Biochemist: How does a binder grip a surface where greasy side chains lie among charges of both signs? That is the problem posed by this site on a DUF3006 domain-containing protein from Paenibacillus, and our binder is a nanobody.

The target sequence is: MKGIVDRIEGKYYVIEIAGVMTDVPRSQVAAGVKAGHAVEQQKGIWVTDAAATKERESRIKRLMKDVWAD

The starting nanobody is: QVQLVESGGGLVQPGGSLRLSCAASGFTSYIALMAWFRQAPGKEREGVSWLMRRDGSTTYVDSVKDRFTISRHNANNTVYLQMNMLKPEDTAIYYCAAISVGLEPGSSGDGLYWGQGTQVTVSS

Modelled complex:
Amino acid sequence: MKGIVDRIEGKYYVIEIAGVMTDVPRSQVAAGVKAGHAVEQQKGIWVTDAAATKERESRIKRLMKDVWAD
Amino acid sequence: QVQLVESGGGLVQPGGSLRLSCAASGFTSYIALMAWFRQAPGKEREGVSWLMRRDGSTTYVDSVKDRFTISRHNANNTVYLQMNMLKPEDTAIYYCAAISVGLEPGSSGDGLYWGQGTQVTVSS
Repeated sequence: MKGIVDRIEGKYYVIEIAGVMTDVPRSQVAAGVKAGHAVEQQKGIWVTDAAATKERESRIKRLMKDVWAD
Repeated sequence: QVQLVESGGGLVQPGGSLRLSCAASGFTSYIALMAWFRQAPGKEREGVSWLMRRDGSTTYVDSVKDRFTISRHNANNTVYLQMNMLKPEDTAIYYCAAISVGLEPGSSGDGLYWGQGTQVTVSS
């Protein structure tokens, strides 16, 4: 199961899963997971997918370059 | 249905202040960045400021630096533009923009979205 971390609130991470914001207990999230990370659930624990996270950052930068140059 | 709705525009005297708001709704993909642009009559649209959601970092065009501040609401997809020390040359339609990025490359969630704009007029 894959998702994007929207934000971190106290005891919960808010993770977007298939377009739905889901509150995930911190106990089910690996250390080092931050807002904006692409994540994948592995053996019940959400972990950062570093390759997907980097790929998404590239898309953000590309879109921003087009807009700002205008 | 995706929407960006600006508010807070109006007529203000030189030296005055306005606070613009932009509320985003209907997005099904993560909104990675929200920004303000403006377009004065007869000119090209130019970037004013943007805010990256992940780390809160901000960027400003030089002409508004130290006068404008972009910020976001902690709990939702709303951004603000606090405009101080307004000048006649700041007169423009101000547009909110959002960049959303889906989980998968090429998804329908990737995109650049624009609001309808709010007029700011700085005149005596």

Structural biologist: The site combines a helix, bearing target R56, R59, I60, L63, M64, V67 and W68, with strands bearing target I4, D6 and E16. Numbering is sequential along each chain, with no antibody scheme. All structures here are models, and the binding effects estimated from them have not been tested experimentally.

Biochemist: The first trial makes the nanobody replacements Y30N/S100A/G109S. What happens?

Structural biologist: Y30 in CDR1 lies against target I4, D6 and G36. In CDR3, S100 grazes target L63 and G109 has no lasting contact. Predicted binding is improved, making this the baseline. N30 keeps I4 and hydrogen-bonds to target E16 and R56, while the other positions gain nothing. The amide's ability to both donate and accept may help, though no replacement is isolated.

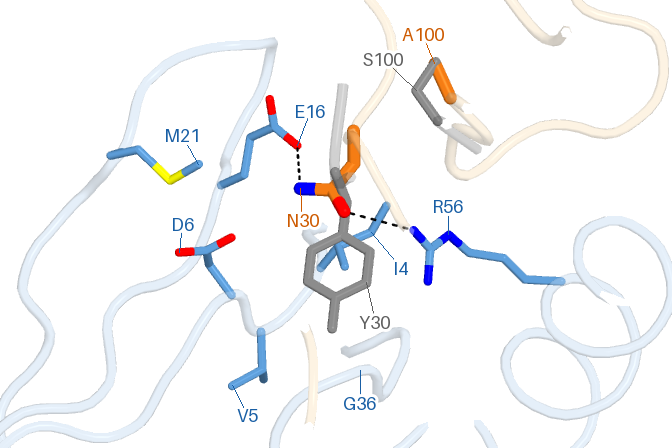
Y30N and S100A near target I4, E16 and R56, with old side chains gray, new ones orange and target residues blue. Each close-up shows one of several predicted models, with close polar atoms joined by dashes; the discussion ignores those that don't recur across predictions.

Biochemist: What about R54V/P105S?

Structural biologist: R54 in CDR2 forms a salt bridge with target E57, and P105 in CDR3 rests on target E55 and R59. Computed binding goes down. V54 touches only target G36, and S105 hardly reaches the helix, so lost charge pairing and looser packing are both plausible causes.

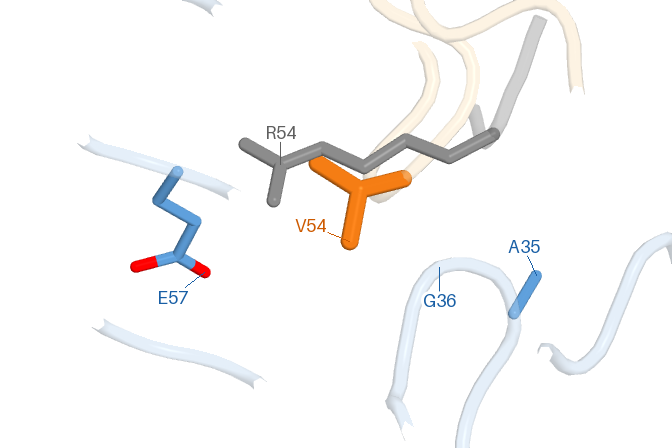
R54V with target A35, G36 and E57.

Biochemist: And L33V/I99F/P105T?

Structural biologist: L33 in CDR1 meets target M64, I99 in CDR3 meets target L63 and M64, and P105 sits on the same helix. The calculation strongly disfavors this variant. It yields no reliable placement, so I can only suspect that shortening one hydrophobic side chain while enlarging another spoils the fit.

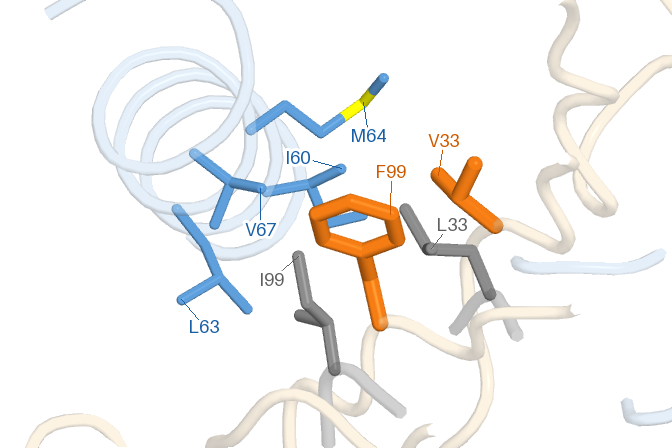
I99F and L33V with target I60, L63, M64 and V67.

Biochemist: How does M52L/R53Y/P105R fare?

Structural biologist: In CDR2, M52 touches target M64, and R53 pairs with target D6, though near target R7. P105 contacts target E55 and R59. The set is expected to reduce affinity. R105 gains a salt bridge to E55, but L52 and Y53 both disengage, which probably outweighs it.

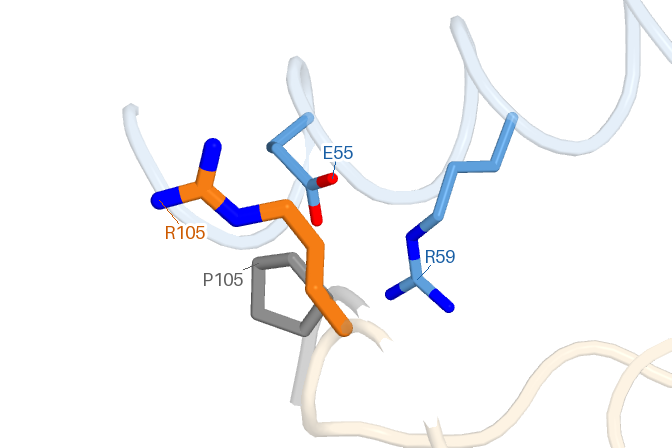
P105R with target E55 and R59.

Biochemist: Take A35K/R54E/L103N next.

Structural biologist: Nanobody A35 in CDR1 brushes target W68, R54 pairs with target E57, and L103 in CDR3 covers target K2, G3, I4 and A38. This is predicted to impair binding. K35 reaches W68, but nanobody F37 loses that contact. E54 puts like charges together beside E57, and N103 retains only I4 from that patch. Any of these could offset the salt bridges gained elsewhere.

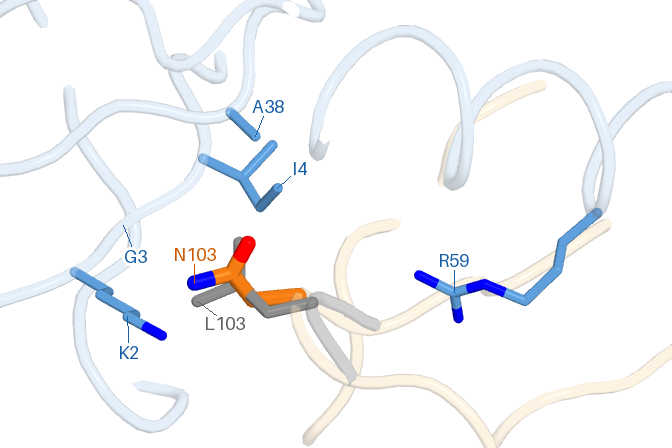
L103N with target K2, G3, I4, A38 and R59.

Biochemist: What comes of N30Y/A35E/L103V?

Structural biologist: N30 hydrogen-bonds to target E16 and R56, nanobody A35 skims target W68, and L103 lies over the strand around target I4. Computed binding goes up, and all three replacements enter the baseline. Y30 spreads across target I4, D6, E16 and M21 and hydrogen-bonds to D6. V103 keeps target K2 and I4, E35 makes little contact, and nanobody E104 now pairs with K2. The ring's broad coverage may help, but both directions of the swap at position 30 have now been favored, so the accompanying replacements may matter as much.

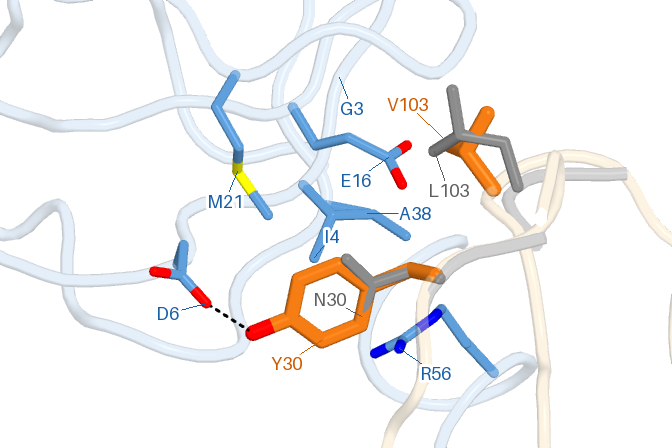
N30Y and L103V with target I4, D6, E16 and M21.

Biochemist: Suppose we make S29Y/V101W/P105W.

Structural biologist: S29 in CDR1 grazes target E16, V101 in CDR3 nestles against target R56, R59 and I60, and P105 touches target E55. Predicted binding is sharply reduced. No dependable complex emerges. The large rings may crowd the interface, but there are no contacts to confirm that.

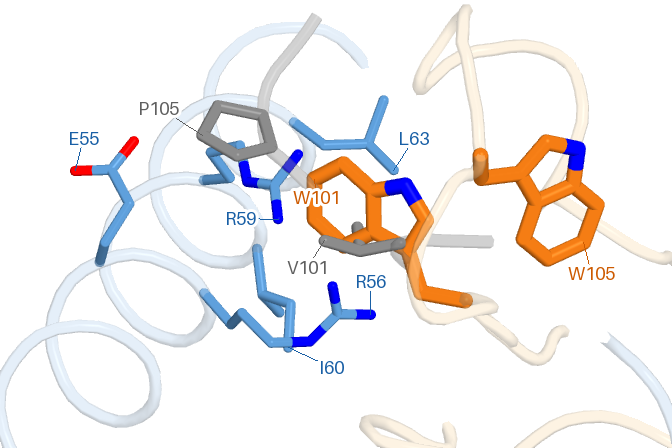
V101W and P105W with target E55, R56, R59 and I60.

Biochemist: What does Y30K/T59V do?

Structural biologist: Y30 covers target I4, D6, E16 and M21, whereas T59 in CDR2 has no steady partner. The pair is expected to reduce affinity greatly. Its position on the target is uncertain. Lysine might seem suited to the nearby acids, but it perhaps cannot replace a flat ring's packing.

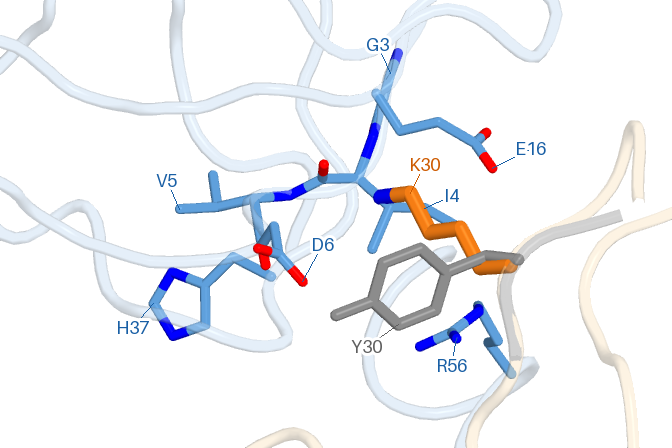
Y30K, laid onto the earlier design's pose, with target I4, D6 and E16.

Biochemist: And Y30R/I99V?

Structural biologist: Y30 has those same strand contacts, and I99 meets target L63 and M64. Computed binding goes down steeply. Again the model settles on no trustworthy arrangement. Disturbing the packing on strand and helix together is a possible cause.

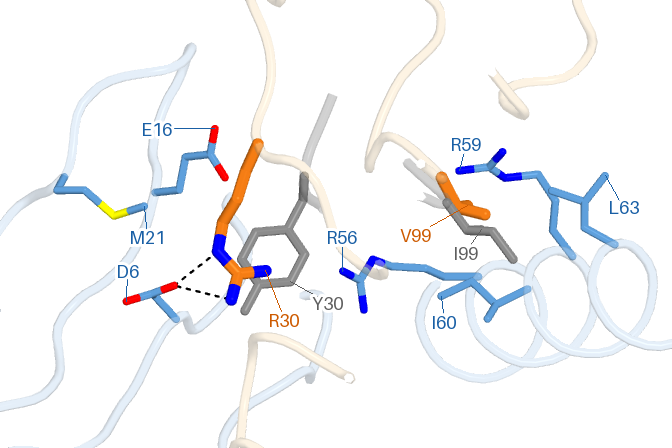
Y30R and I99V with target D6, E16, I60 and L63.

Biochemist: Where does E35A/V101D lead?

Structural biologist: E35 only brushes target V67 and W68, and V101 lies against target R56, R59 and I60. The pair is predicted to improve binding greatly and becomes the baseline. D101 forms salt bridges with both arginines while still touching I60. The restored alanine meets target M64, and Y30 shifts toward target A35 and G36. A carboxylate between positive charges is an attractive explanation, but removing an acid from beside the hydrophobic end of the helix may also contribute.

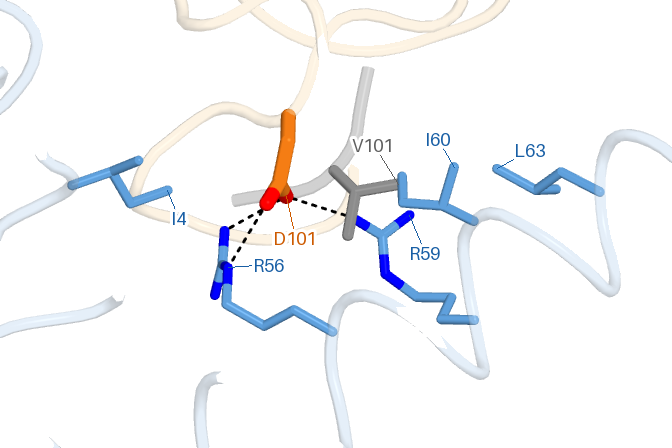
V101D with target R56, R59 and I60.

Biochemist: How about T28S/S29G/W50Y?

Structural biologist: T28 in CDR1 skims target E16 and M21, S29 now hydrogen-bonds to E16, and W50 in CDR2 lies along target M64, K65 and W68. These replacements are strongly disfavored by the calculation. Glycine has no hydroxyl to keep the hydrogen bond, and the smaller Y50 loses K65. Both losses probably count.

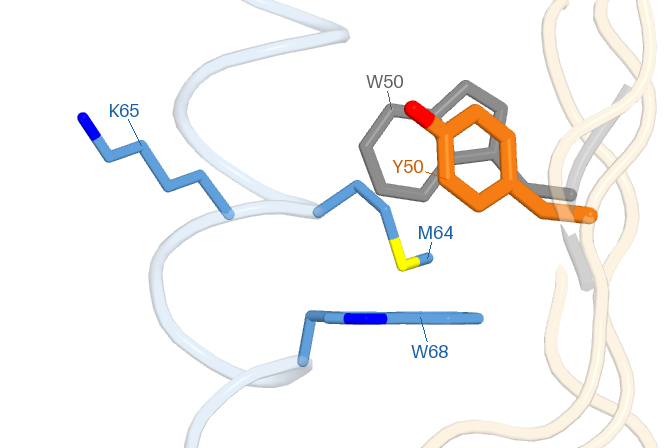
W50Y with target M64, K65 and W68.

Biochemist: What does Y30R/I99V/V103L give on this baseline?

Structural biologist: Y30 contacts target I4, D6, A35 and G36, I99 spans target I60, L63 and M64, and V103 sits on target G3, I4 and E16. Predicted binding falls a long way. R30 hydrogen-bonds to the D6 backbone but leaves I4, V99 falls short of M64, and L103 keeps most of valine's contacts. Thinner hydrophobic packing seems the likely cost.

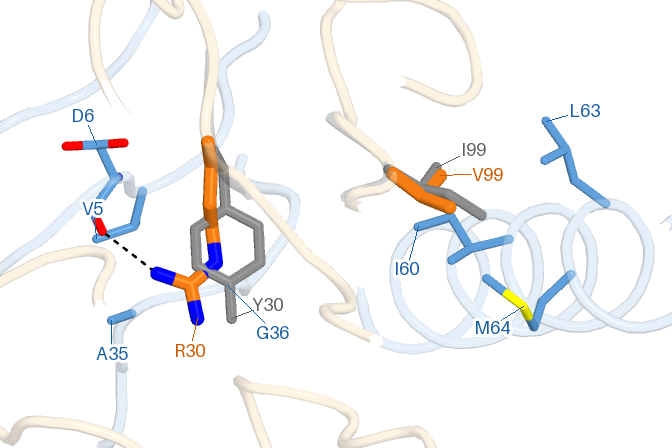
Y30R and I99V with target D6, A35, G36, I60, L63 and M64.

Biochemist: Now consider A35Y/W50M/G102Q.

Structural biologist: Nanobody A35 touches target M64, W50 covers target M64, K65 and W68, and the backbone of G102 in CDR3 hydrogen-bonds to target R56. A large reduction in affinity is expected. The nanobody shifts, with Y35 against target V67 and W68, M50 off K65, and Q102 lacking the bond to R56. Extra bulk at the two small positions may displace it.

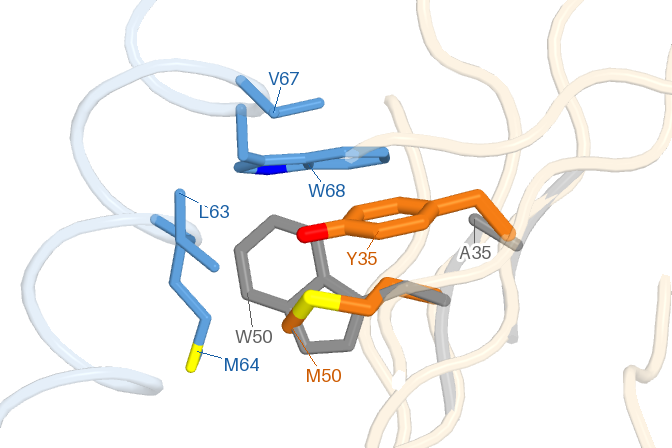
W50M and A35Y, with the old binder laid onto the new pose, near target M64, V67 and W68.

Biochemist: What is the result for T28V/E104Y?

Structural biologist: T28 just grazes target E16 and M21, and E104 in CDR3 has no persistent contact in this baseline. The pair is predicted to impair binding severely. The model cannot place the nanobody with confidence, and the sparse earlier contacts do not explain why.

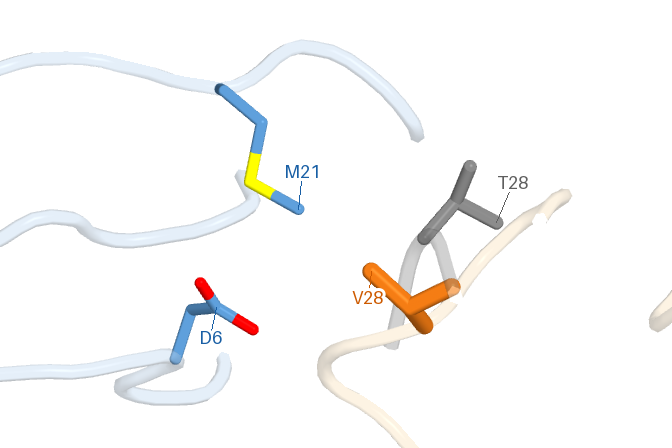
T28V with target D6 and M21.

Biochemist: And with Y30Q/G102W/P105D?

Structural biologist: Y30 rests on the patch around target I4, G102 bonds through its backbone to target R56, and P105 is now clear of the target. Computed binding goes far down. Q30 makes hydrogen bonds to the strands and R56 but gives up I4. W102 loses its backbone bond, D105 finds no partner, and nanobody V103 leaves target G3 and E16. The tryptophan may distort the loop.

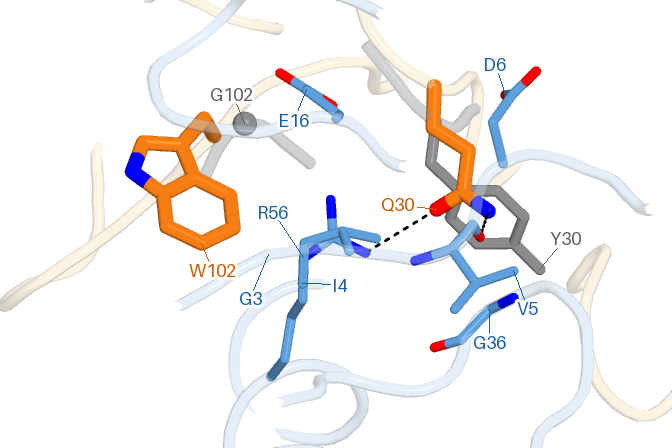
Y30Q and G102W with target I4, V5, D6, E16 and R56.

Biochemist: What follows from S29D/A32G/I99K?

Structural biologist: S29 hydrogen-bonds to target E16, A32 in CDR1 touches target I60, and I99 spans target I60, L63 and M64. The calculation disfavors this heavily. D29 sets one acid beside another, G32 hardly reaches I60, and K99 loses M64 while bringing charge to a greasy surface. Each is a plausible penalty.

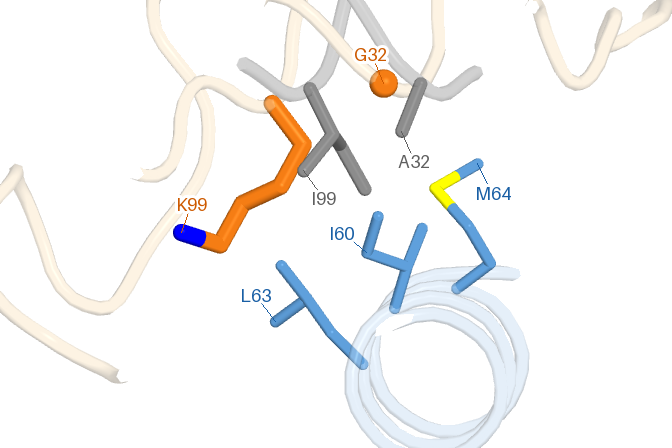
I99K and A32G with target I60, L63 and M64.

Biochemist: How does Y30N/P105L/S109D compare?

Structural biologist: Y30 contacts target I4, D6, A35 and G36, while P105 and S109 have no stable contacts. Predicted binding is much reduced. N30 keeps only I4 from that patch, nanobody S29 loses its bond to target E16, and L105 and D109 stay unengaged. Asparagine belonged to a favored set earlier, so its effect may depend on its surroundings, or the other replacements may be responsible.

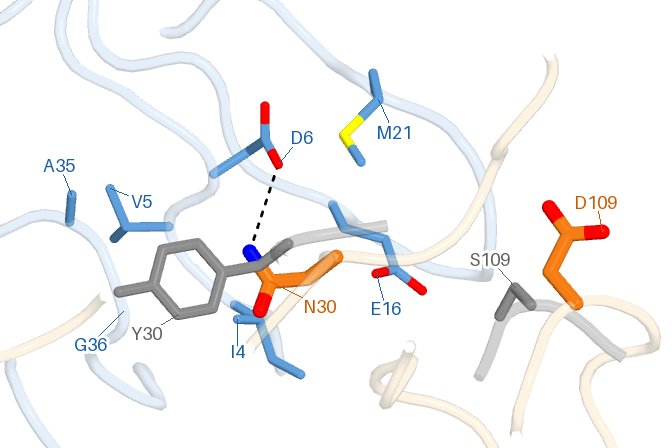
Y30N and S109D with target I4, D6, E16, A35 and G36.

Biochemist: What about S29P/Y30T/D101Y?

Structural biologist: S29 bonds to target E16, Y30 covers the patch beside it, and D101 pairs with target R56 and R59. This is expected to reduce affinity substantially. P29 loses the hydrogen bond, T30 bonds to target D6 and E16 but covers less, and nanobody V103 leaves target G3 and I4. Y101 touches I4, R56 and target I60 but cannot form salt bridges, which probably matters.

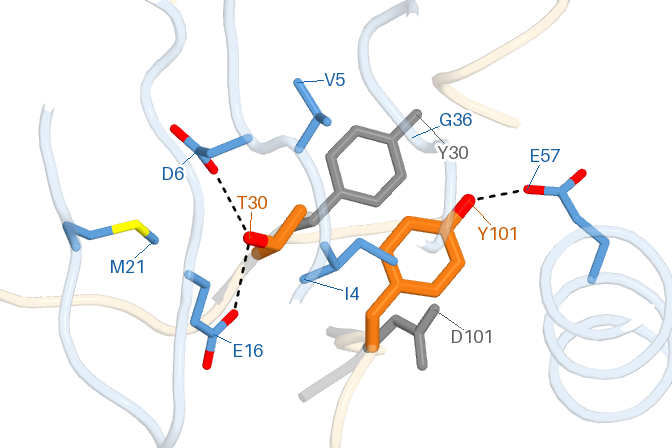
Y30T and D101Y with target I4, D6, E16 and G36.

Biochemist: Which design is best overall?

Structural biologist: It is the baseline reached with E35A/V101D. Positions 30 and 35 have returned to their starting residues, leaving S100A/V101D/L103V/G109S as the net change. Its predicted binding is far better than the start's, and its interface is modeled with confidence.

Its sequence is: QVQLVESGGGLVQPGGSLRLSCAASGFTSYIALMAWFRQAPGKEREGVSWLMRRDGSTTYVDSVKDRFTISRHNANNTVYLQMNMLKPEDTAIYYCAAIADGVEPGSSSDGLYWGQGTQVTVSS

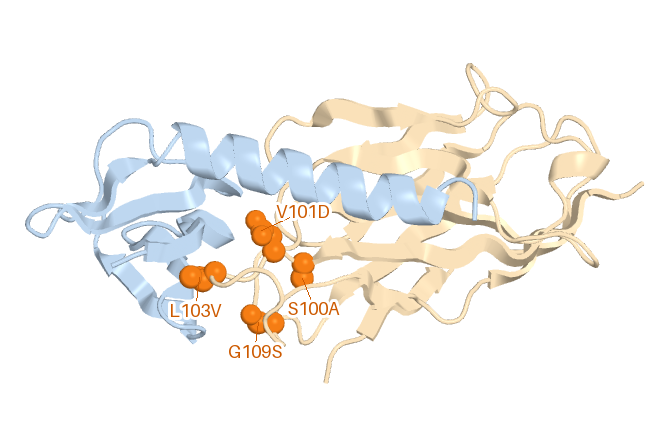
The whole final complex, with the target pale blue, the binder pale orange and side chains that differ from the start as orange spheres.

Biochemist: So what does this target want from a binder?

Structural biologist: The predictions favor a hydrophobic surface against target I60, L63, M64, V67 and W68, supplied by nanobody L33, F37, W50, M52 and I99, with small alanines at 32 and 35. Charges sit around it, with nanobody D101 between target R56 and R59, and nanobody R54 opposite target E57. Near target I4, they favor an aromatic Y30 and a compact, nonpolar V103, along with the hydroxyl of S29 for target E16 and a glycine at 102.

They disfavor sets that put acids opposite target E16 or E57, add bulk at nanobody positions 35, 101 or 102, replace I99 or W50, or put a positive charge at 30. Because the replacements always come in groups, each preference is an inference. The recurring pattern is that a new hydrogen bond or salt bridge often fails to raise predicted binding when packing is lost with it.